# Fitting a nanobody to an acyl carrier protein

How can a binder cover a surface where oily side chains sit right beside charged ones? This site on an acyl carrier protein from Salinisphaera mixes methionine and leucine with acidic residues and arginines, so a partner has to bury the hydrophobic parts while accommodating the charges.

Target sequence: MNEQLRSVIADALDLEPAEVTPELTRGSDAVAWDSMGHLRLITAVEETFDIRLSMDEIEGITTAAELDGCVTTHTANK

Starting nanobody (VHH): EVQLQESGGGLVQAGGSLRLSCAASGRTSDIDSMGWFRQAPGKEREFVAEIIPPDDKTYYADSVKGRFTISRDNAKNTVYLQMNSLKPEDTAVYYCAADPIEHYDELYWGQGTQVTVSS

A model of the two together, with the target as the first chain:
């Protein structure tokens, strides 16, 4: 997982970086990745990586691994 | 059912300030946190700020840190966004949002208030 992305996720969800695993899942009881937190995270990712996610991507991302994949794809296309 | 009503938008010159208000009504006991988003023409809606009770933990988008301040009035179910040092790139419709206690539900949204920053 991209280390810069790990840091962005940690800050946006108020987690320690070590708590950001690829299996970290939106809406799980273990983390505050709720609807507001998701949109906060997406904005932070778009700002940090200077990328723009589509609405389909935003709605479809449910795990940190999936978000990492989207970031990788979008930054490779730059 | 929760209703959100924004106010305080308008036209302001760059470097100026505005204060947005958002009053929540209805079943306000269903609300966990409140925040602000904005949407510029031709862009997707983006996060601006959030305040989470009871500790009033705040989050800000990097683009507004140091210039905008979110706050709330506990007694009135109202949140505020104090916007200072406004820039033309802050021009957008600003939406109030409320996150329900049941985190899998969609957010509650206001109708939006236009903020226009001219040079």
């Amino acid at each position: 997982m991209n280390e810069q992305l790990r840091s962005v996720i940690a800050d946006a969800l108020d987690l320690e970086p070590a708590e950001v695993t690829p299996e970290l899942t939106r809406g799980s009881d273990a983390v505050a990745w709720d609807s507001m937190g998701h949109l906060r995270l997406i904005t932070a990712v778009e700002e940090t990586f200077d990328i723009r996610l589509s609405m389909d991507e935003i709605e479809g991302i449910t795990t940190a691994a999936e978000l990492d994949g989207c970031v990788t794809t979008h930054t490779a296309n730059k | 059912e929760v209703q959100l009503q924004e106010s305080g938008g308008g036209l302001v010159q760059a470097g100026g300030s505005l204060r947005l208000s958002c009053a929540a009504s209805g079943r306000t006991s269903d609300i966990d946190s409140m925040g602000w988003f904005r949407q510029a023409p031709g862009k997707e809606r983006e996060f601006v700020a959030e305040i989470i009770p009871p500790d009033d933990k705040t989050y800000y988008a990097d683009s507004v840190k140091g210039r905008f301040t979110i706050s709330r009035d506990n007694a009135k179910n109202t949140v505020y966004l104090q916007m200072n040092s406004l820039k033309p790139e802050d021009t957008a419709v600003y939406y109030c949002a409320a996150d329900p206690i049941e985190h899998y539900d969609e957010l509650y949204w206001g109708q939006g208030t236009q903020v226009t920053v001219s040079s």

Residues are numbered sequentially along each chain, rather than by an antibody scheme. Every mutation is in the nanobody and is made on the running best, initially the starting design. All structures are computed, and each effect comes from comparing modelled interfaces, with nothing measured.

## 1. What does Asp105Glu do in CDR3?

Prediction: The mutation is expected to be harmless, but brings no gain. Either acid makes a backbone-mediated hydrogen bond to target Ser35, so the extra side-chain length appears to matter little. Asp105 stays.

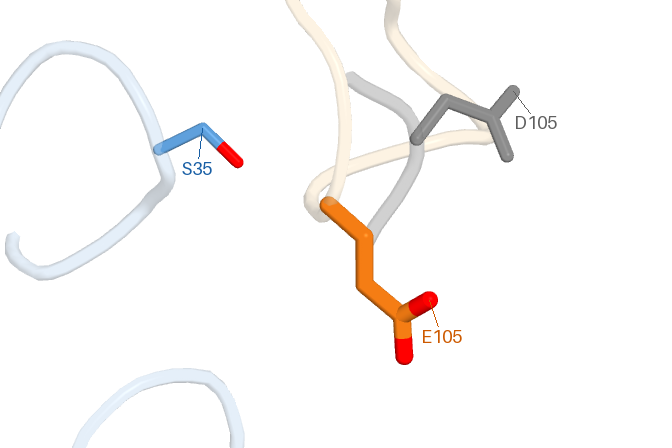
Asp105Glu beside target Ser35, with the old side chain gray, the new one orange and target residues blue. Only one of the repeated predictions is pictured each time, with dashes for its possible hydrogen bonds; the text counts only contacts that most of the models share.

## 2. How does Tyr59Asn in CDR2 fare?

Prediction: It is predicted to impair binding severely. The tyrosine rests against target Arg40, whereas the asparagine variant has no reliable docked arrangement. A short amide probably cannot replace the broad face that a ring offers an arginine. Tyr59 stays.

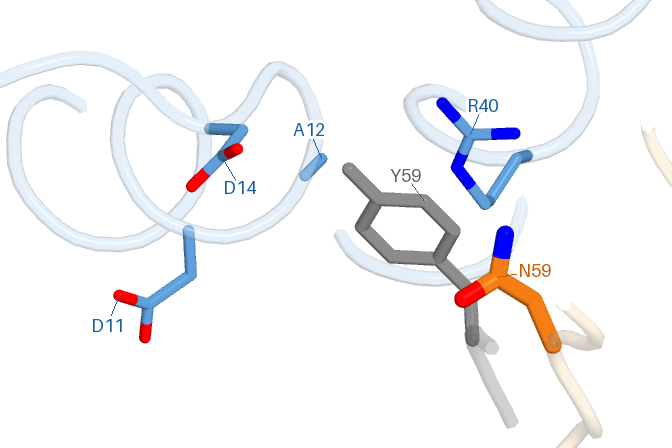
Tyr59Asn with target Asp11, Ala12, Asp14 and Arg40.

## 3. What follows from Tyr59Ala?

Prediction: This is also expected to hurt badly, and is dropped. With the ring against target Arg40 gone, the modelled complex again becomes uncertain. Polar and nonpolar replacements share this result, which points to the lost ring as the cause.

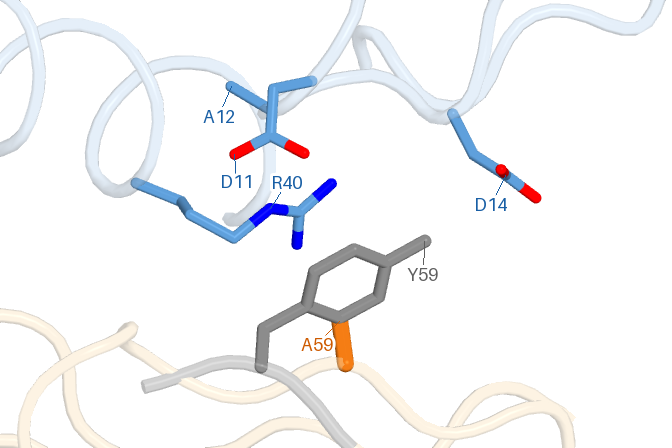
Tyr59Ala near target Asp11, Ala12, Asp14 and Arg40.

## 4. What is the effect of Asp32Lys in CDR1?

Prediction: The variant is predicted to improve binding greatly and becomes the running best. The aspartate holds a negative charge near target Asp34, while the lysine forms a salt bridge with it. Turning repulsion into attraction likely accounts for the gain.

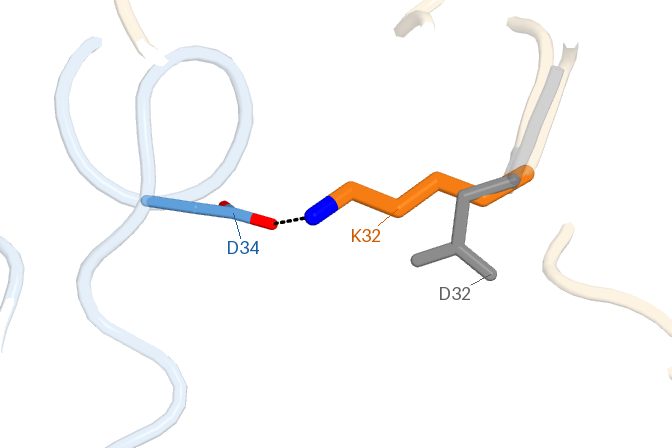
Asp32Lys next to target Asp34.

## 5. How does Ser33Ile in CDR1 compare?

Prediction: It is predicted to be very harmful. The serine only grazes target Met36, and with isoleucine the nanobody cannot be placed with confidence. A branched side chain may need more room than this spot offers. Ser33 is retained.

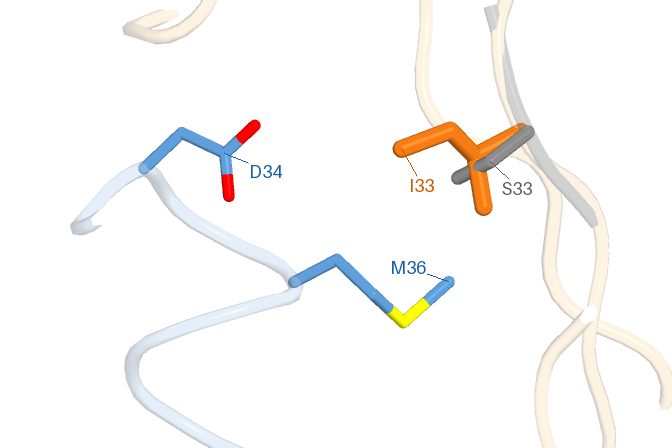
Ser33Ile laid onto the earlier design's pose, with target Asp34 and Met36.

## 6. What happens with Asp99Leu in CDR3?

Prediction: The mutation is expected to help, and joins Lys32 in the running best. The aspartate touches target Met36 but puts a like charge near target Asp34. Leucine packs against both, presumably relieving the repulsion while suiting the oily methionine. Along the loop, nanobody Tyr104 gains contact with Asp34, and Glu106 gains a backbone-mediated hydrogen bond to target Ser35.

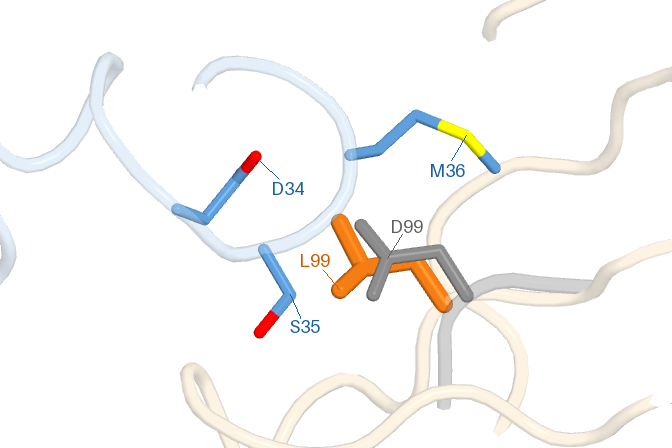
Asp99Leu among target Asp34, Ser35 and Met36.

## 7. What does Glu106Lys do in CDR3?

Prediction: Binding is predicted to stay about the same. The backbone-mediated hydrogen bond to target Ser35 survives the charge reversal, suggesting that side-chain charge matters little here. The running best keeps Glu106.

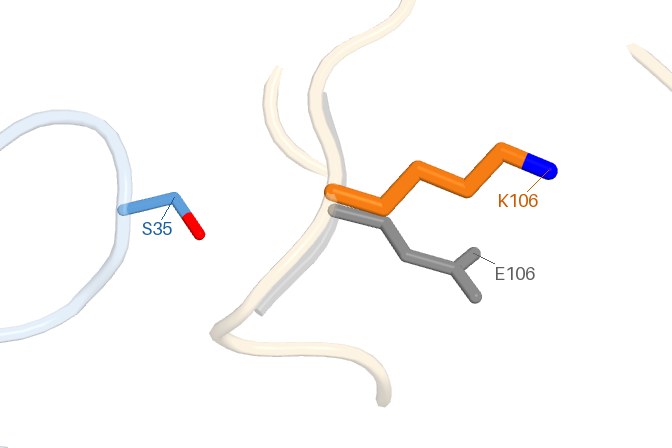
Glu106Lys beside target Ser35.

## 8. How does Tyr104Leu in CDR3 fare?

Prediction: This variant is predicted to be helpful and becomes the running best. Leucine gives up the tyrosine's packing against target Asp34 but preserves the hydrogen bonding to target Ser35, including a link between the two backbones. The contacts alone do not explain the gain.

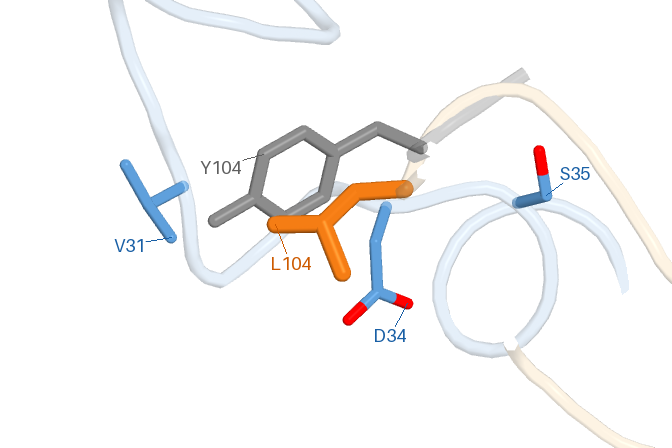
Tyr104Leu with target Val31, Asp34 and Ser35.

## 9. What follows from Leu99Phe?

Prediction: The mutation is expected to hurt a great deal. Leucine fits against target Asp34 and Met36, but phenylalanine leaves the docking uncertain. Both are hydrophobic, so the larger, rigid ring is the likely problem. Leu99 stays.

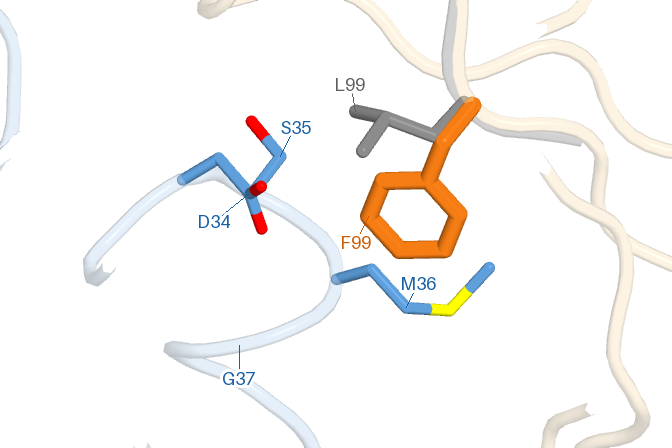
Leu99Phe laid onto the earlier design's pose, with target Asp34, Ser35, Met36 and Gly37.

## 10. What is the effect of Asp56Gly in CDR2?

Prediction: It is predicted to impair binding and is set aside. Neither residue touches the target consistently, and nanobody Lys57 even gains a salt bridge with target Asp14. These contacts leave the loss unexplained, though glycine might make the loop too flexible.

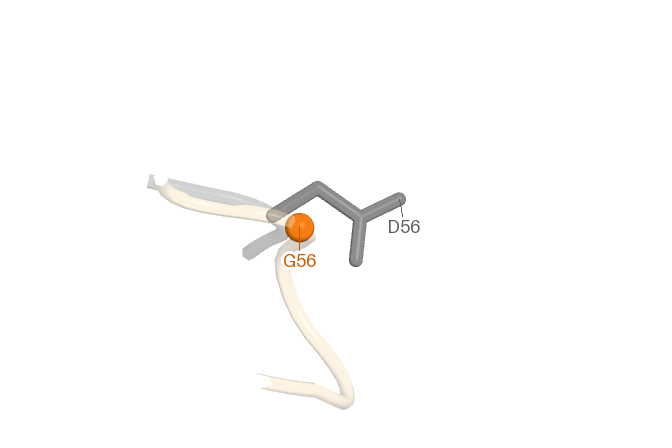
Asp56Gly, with no target residue close enough to draw.

## 11. What happens with Glu50Arg in CDR2?

Prediction: The swap is predicted to be severely harmful. The glutamate lies against target Met36 and forms a salt bridge with target Arg40, while the arginine variant yields no dependable complex. It probably sets a bulky positive group against another positive charge. Glu50 is kept.

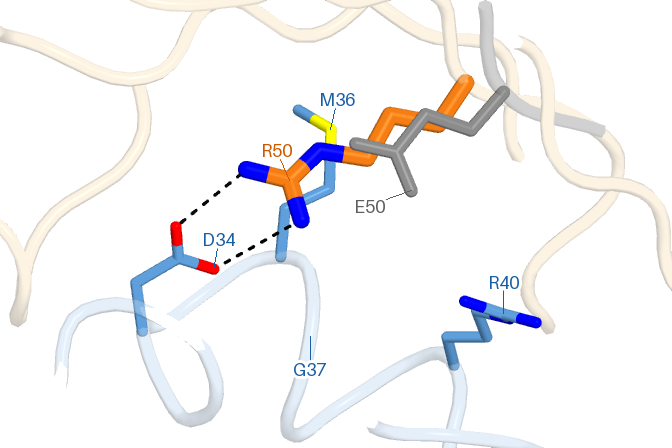
Glu50Arg with target Asp34, Met36, Gly37 and Arg40.

## 12. How does Leu99Lys compare?

Prediction: Lysine is expected to hurt substantially, so Leu99 remains. Like leucine, it packs against target Asp34 and Met36, and it adds a salt bridge to Asp34. However, nanobody Lys32 loses its own bridge to that residue. The lysines seem to compete, and a charge beside Met36 may also be costly to bury.

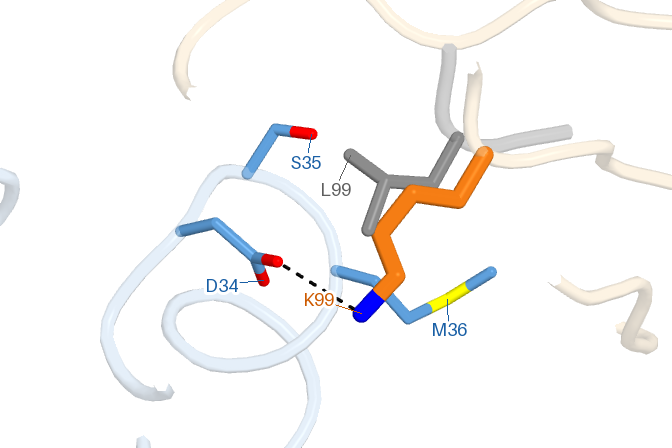
Leu99Lys among target Asp34, Ser35 and Met36.

## 13. What does Pro53Arg do in CDR2?

Prediction: It is predicted to be harmless, with no benefit. Neither proline nor arginine makes lasting contact with the target, so the added charge apparently finds no partner. The running best is unchanged.

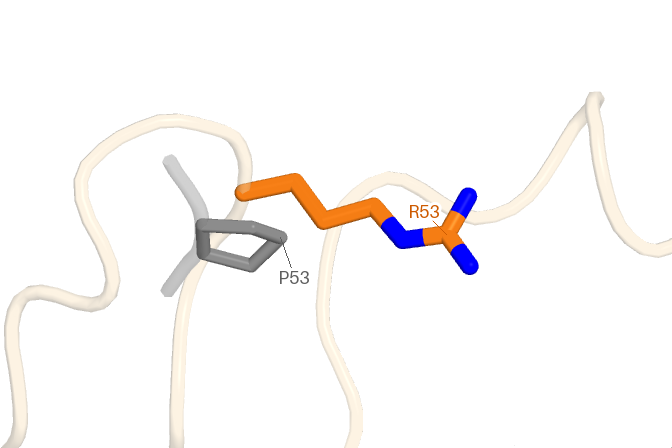
Pro53Arg, with no target residue near enough to show.

## 14. How does Tyr59Phe fare?

Prediction: The variant is expected neither to help nor to hurt, and Tyr59 stays. Phenylalanine preserves the packing against target Arg40, and nanobody Lys57 picks up a salt bridge with target Asp14. Taken with the asparagine and alanine variants, this suggests that the ring matters and the hydroxyl is dispensable.

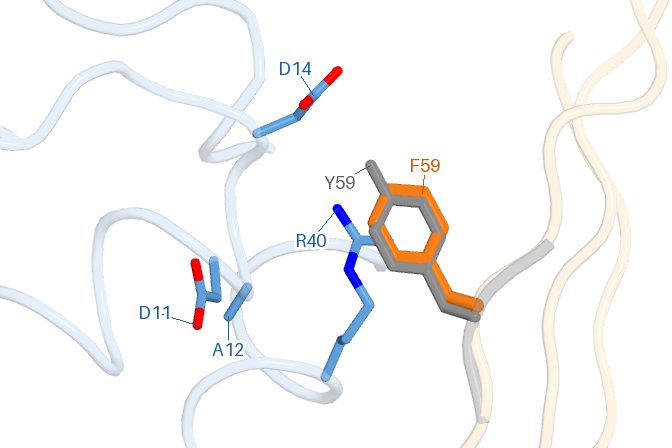
Tyr59Phe with target Asp11, Ala12, Asp14 and Arg40.

## 15. What follows from Ser33Tyr?

Prediction: The mutation is predicted to impair binding sharply and is discarded. The serine's light touch on target Met36 gives way to an uncertain placement of the whole nanobody. As with isoleucine, the likely reason is too much bulk in a tight space.

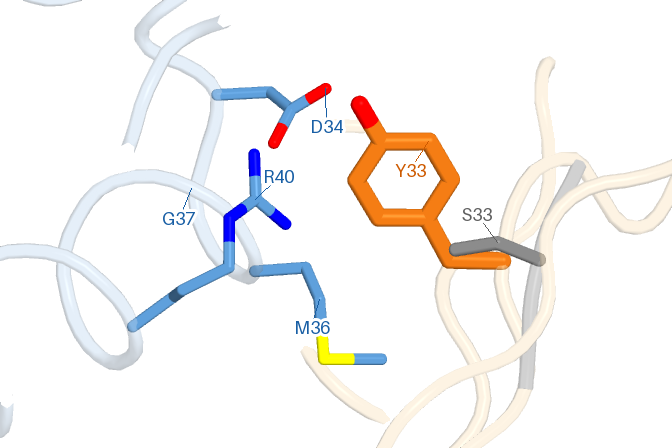
Ser33Tyr laid onto the earlier design's pose, with target Asp34, Met36, Gly37 and Arg40.

## 16. What is the effect of Gly35Glu in CDR1?

Prediction: It is expected to be very harmful, so Gly35 stays. The glycine just brushes target Met36, and the glutamate variant has no trustworthy docked structure. The new side chain may crowd the methionine, bury a charge, or both.

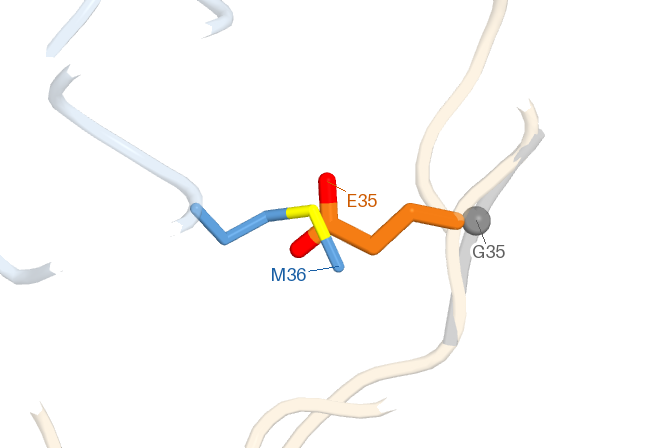
Gly35Glu laid onto the earlier design's pose, beside target Met36.

## Which design comes out best?

The best design carries Asp32Lys, Asp99Leu and Tyr104Leu. Its interface is modelled with confidence, and it is predicted to bind far better than the starting nanobody.

Final sequence: EVQLQESGGGLVQAGGSLRLSCAASGRTSDIKSMGWFRQAPGKEREFVAEIIPPDDKTYYADSVKGRFTISRDNAKNTVYLQMNSLKPEDTAVYYCAALPIEHLDELYWGQGTQVTVSS

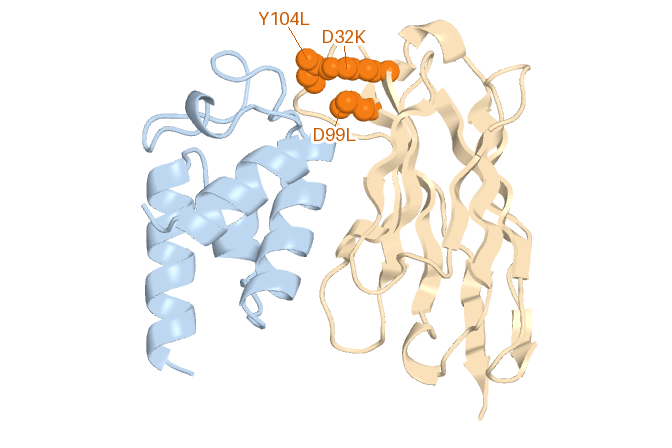
The final complex, with the target pale blue, the nanobody pale orange and side chains that differ from the start as orange spheres.

## What does this target want from a binder?

Near target Asp34, the predictions favor a lysine at nanobody position 32 and a medium-sized, uncharged side chain at 99, where leucine also covers target Met36. They favor small residues at nanobody positions 33 and 35, apparently leaving room for that methionine. For target Arg40, they favor glutamate at nanobody position 50 and an aromatic ring at 59.

Nanobody residues 104 to 106 hold target Ser35 through backbone-mediated hydrogen bonds. Leucine is preferred to tyrosine at 104, while 105 and 106 tolerate the swaps tried. Nanobody Phe37, Phe47, Leu107 and Trp109 supply further packing across target Met36, Leu39, Arg40 and Thr43, although no variant tests them.

The predictions argue against acids at nanobody positions 32 and 99, phenylalanine or lysine at 99, bulk at 33 or 35, arginine at 50, glycine at 56 and losing the ring at 59. They also show that an added salt bridge need not help, especially when it displaces an existing one.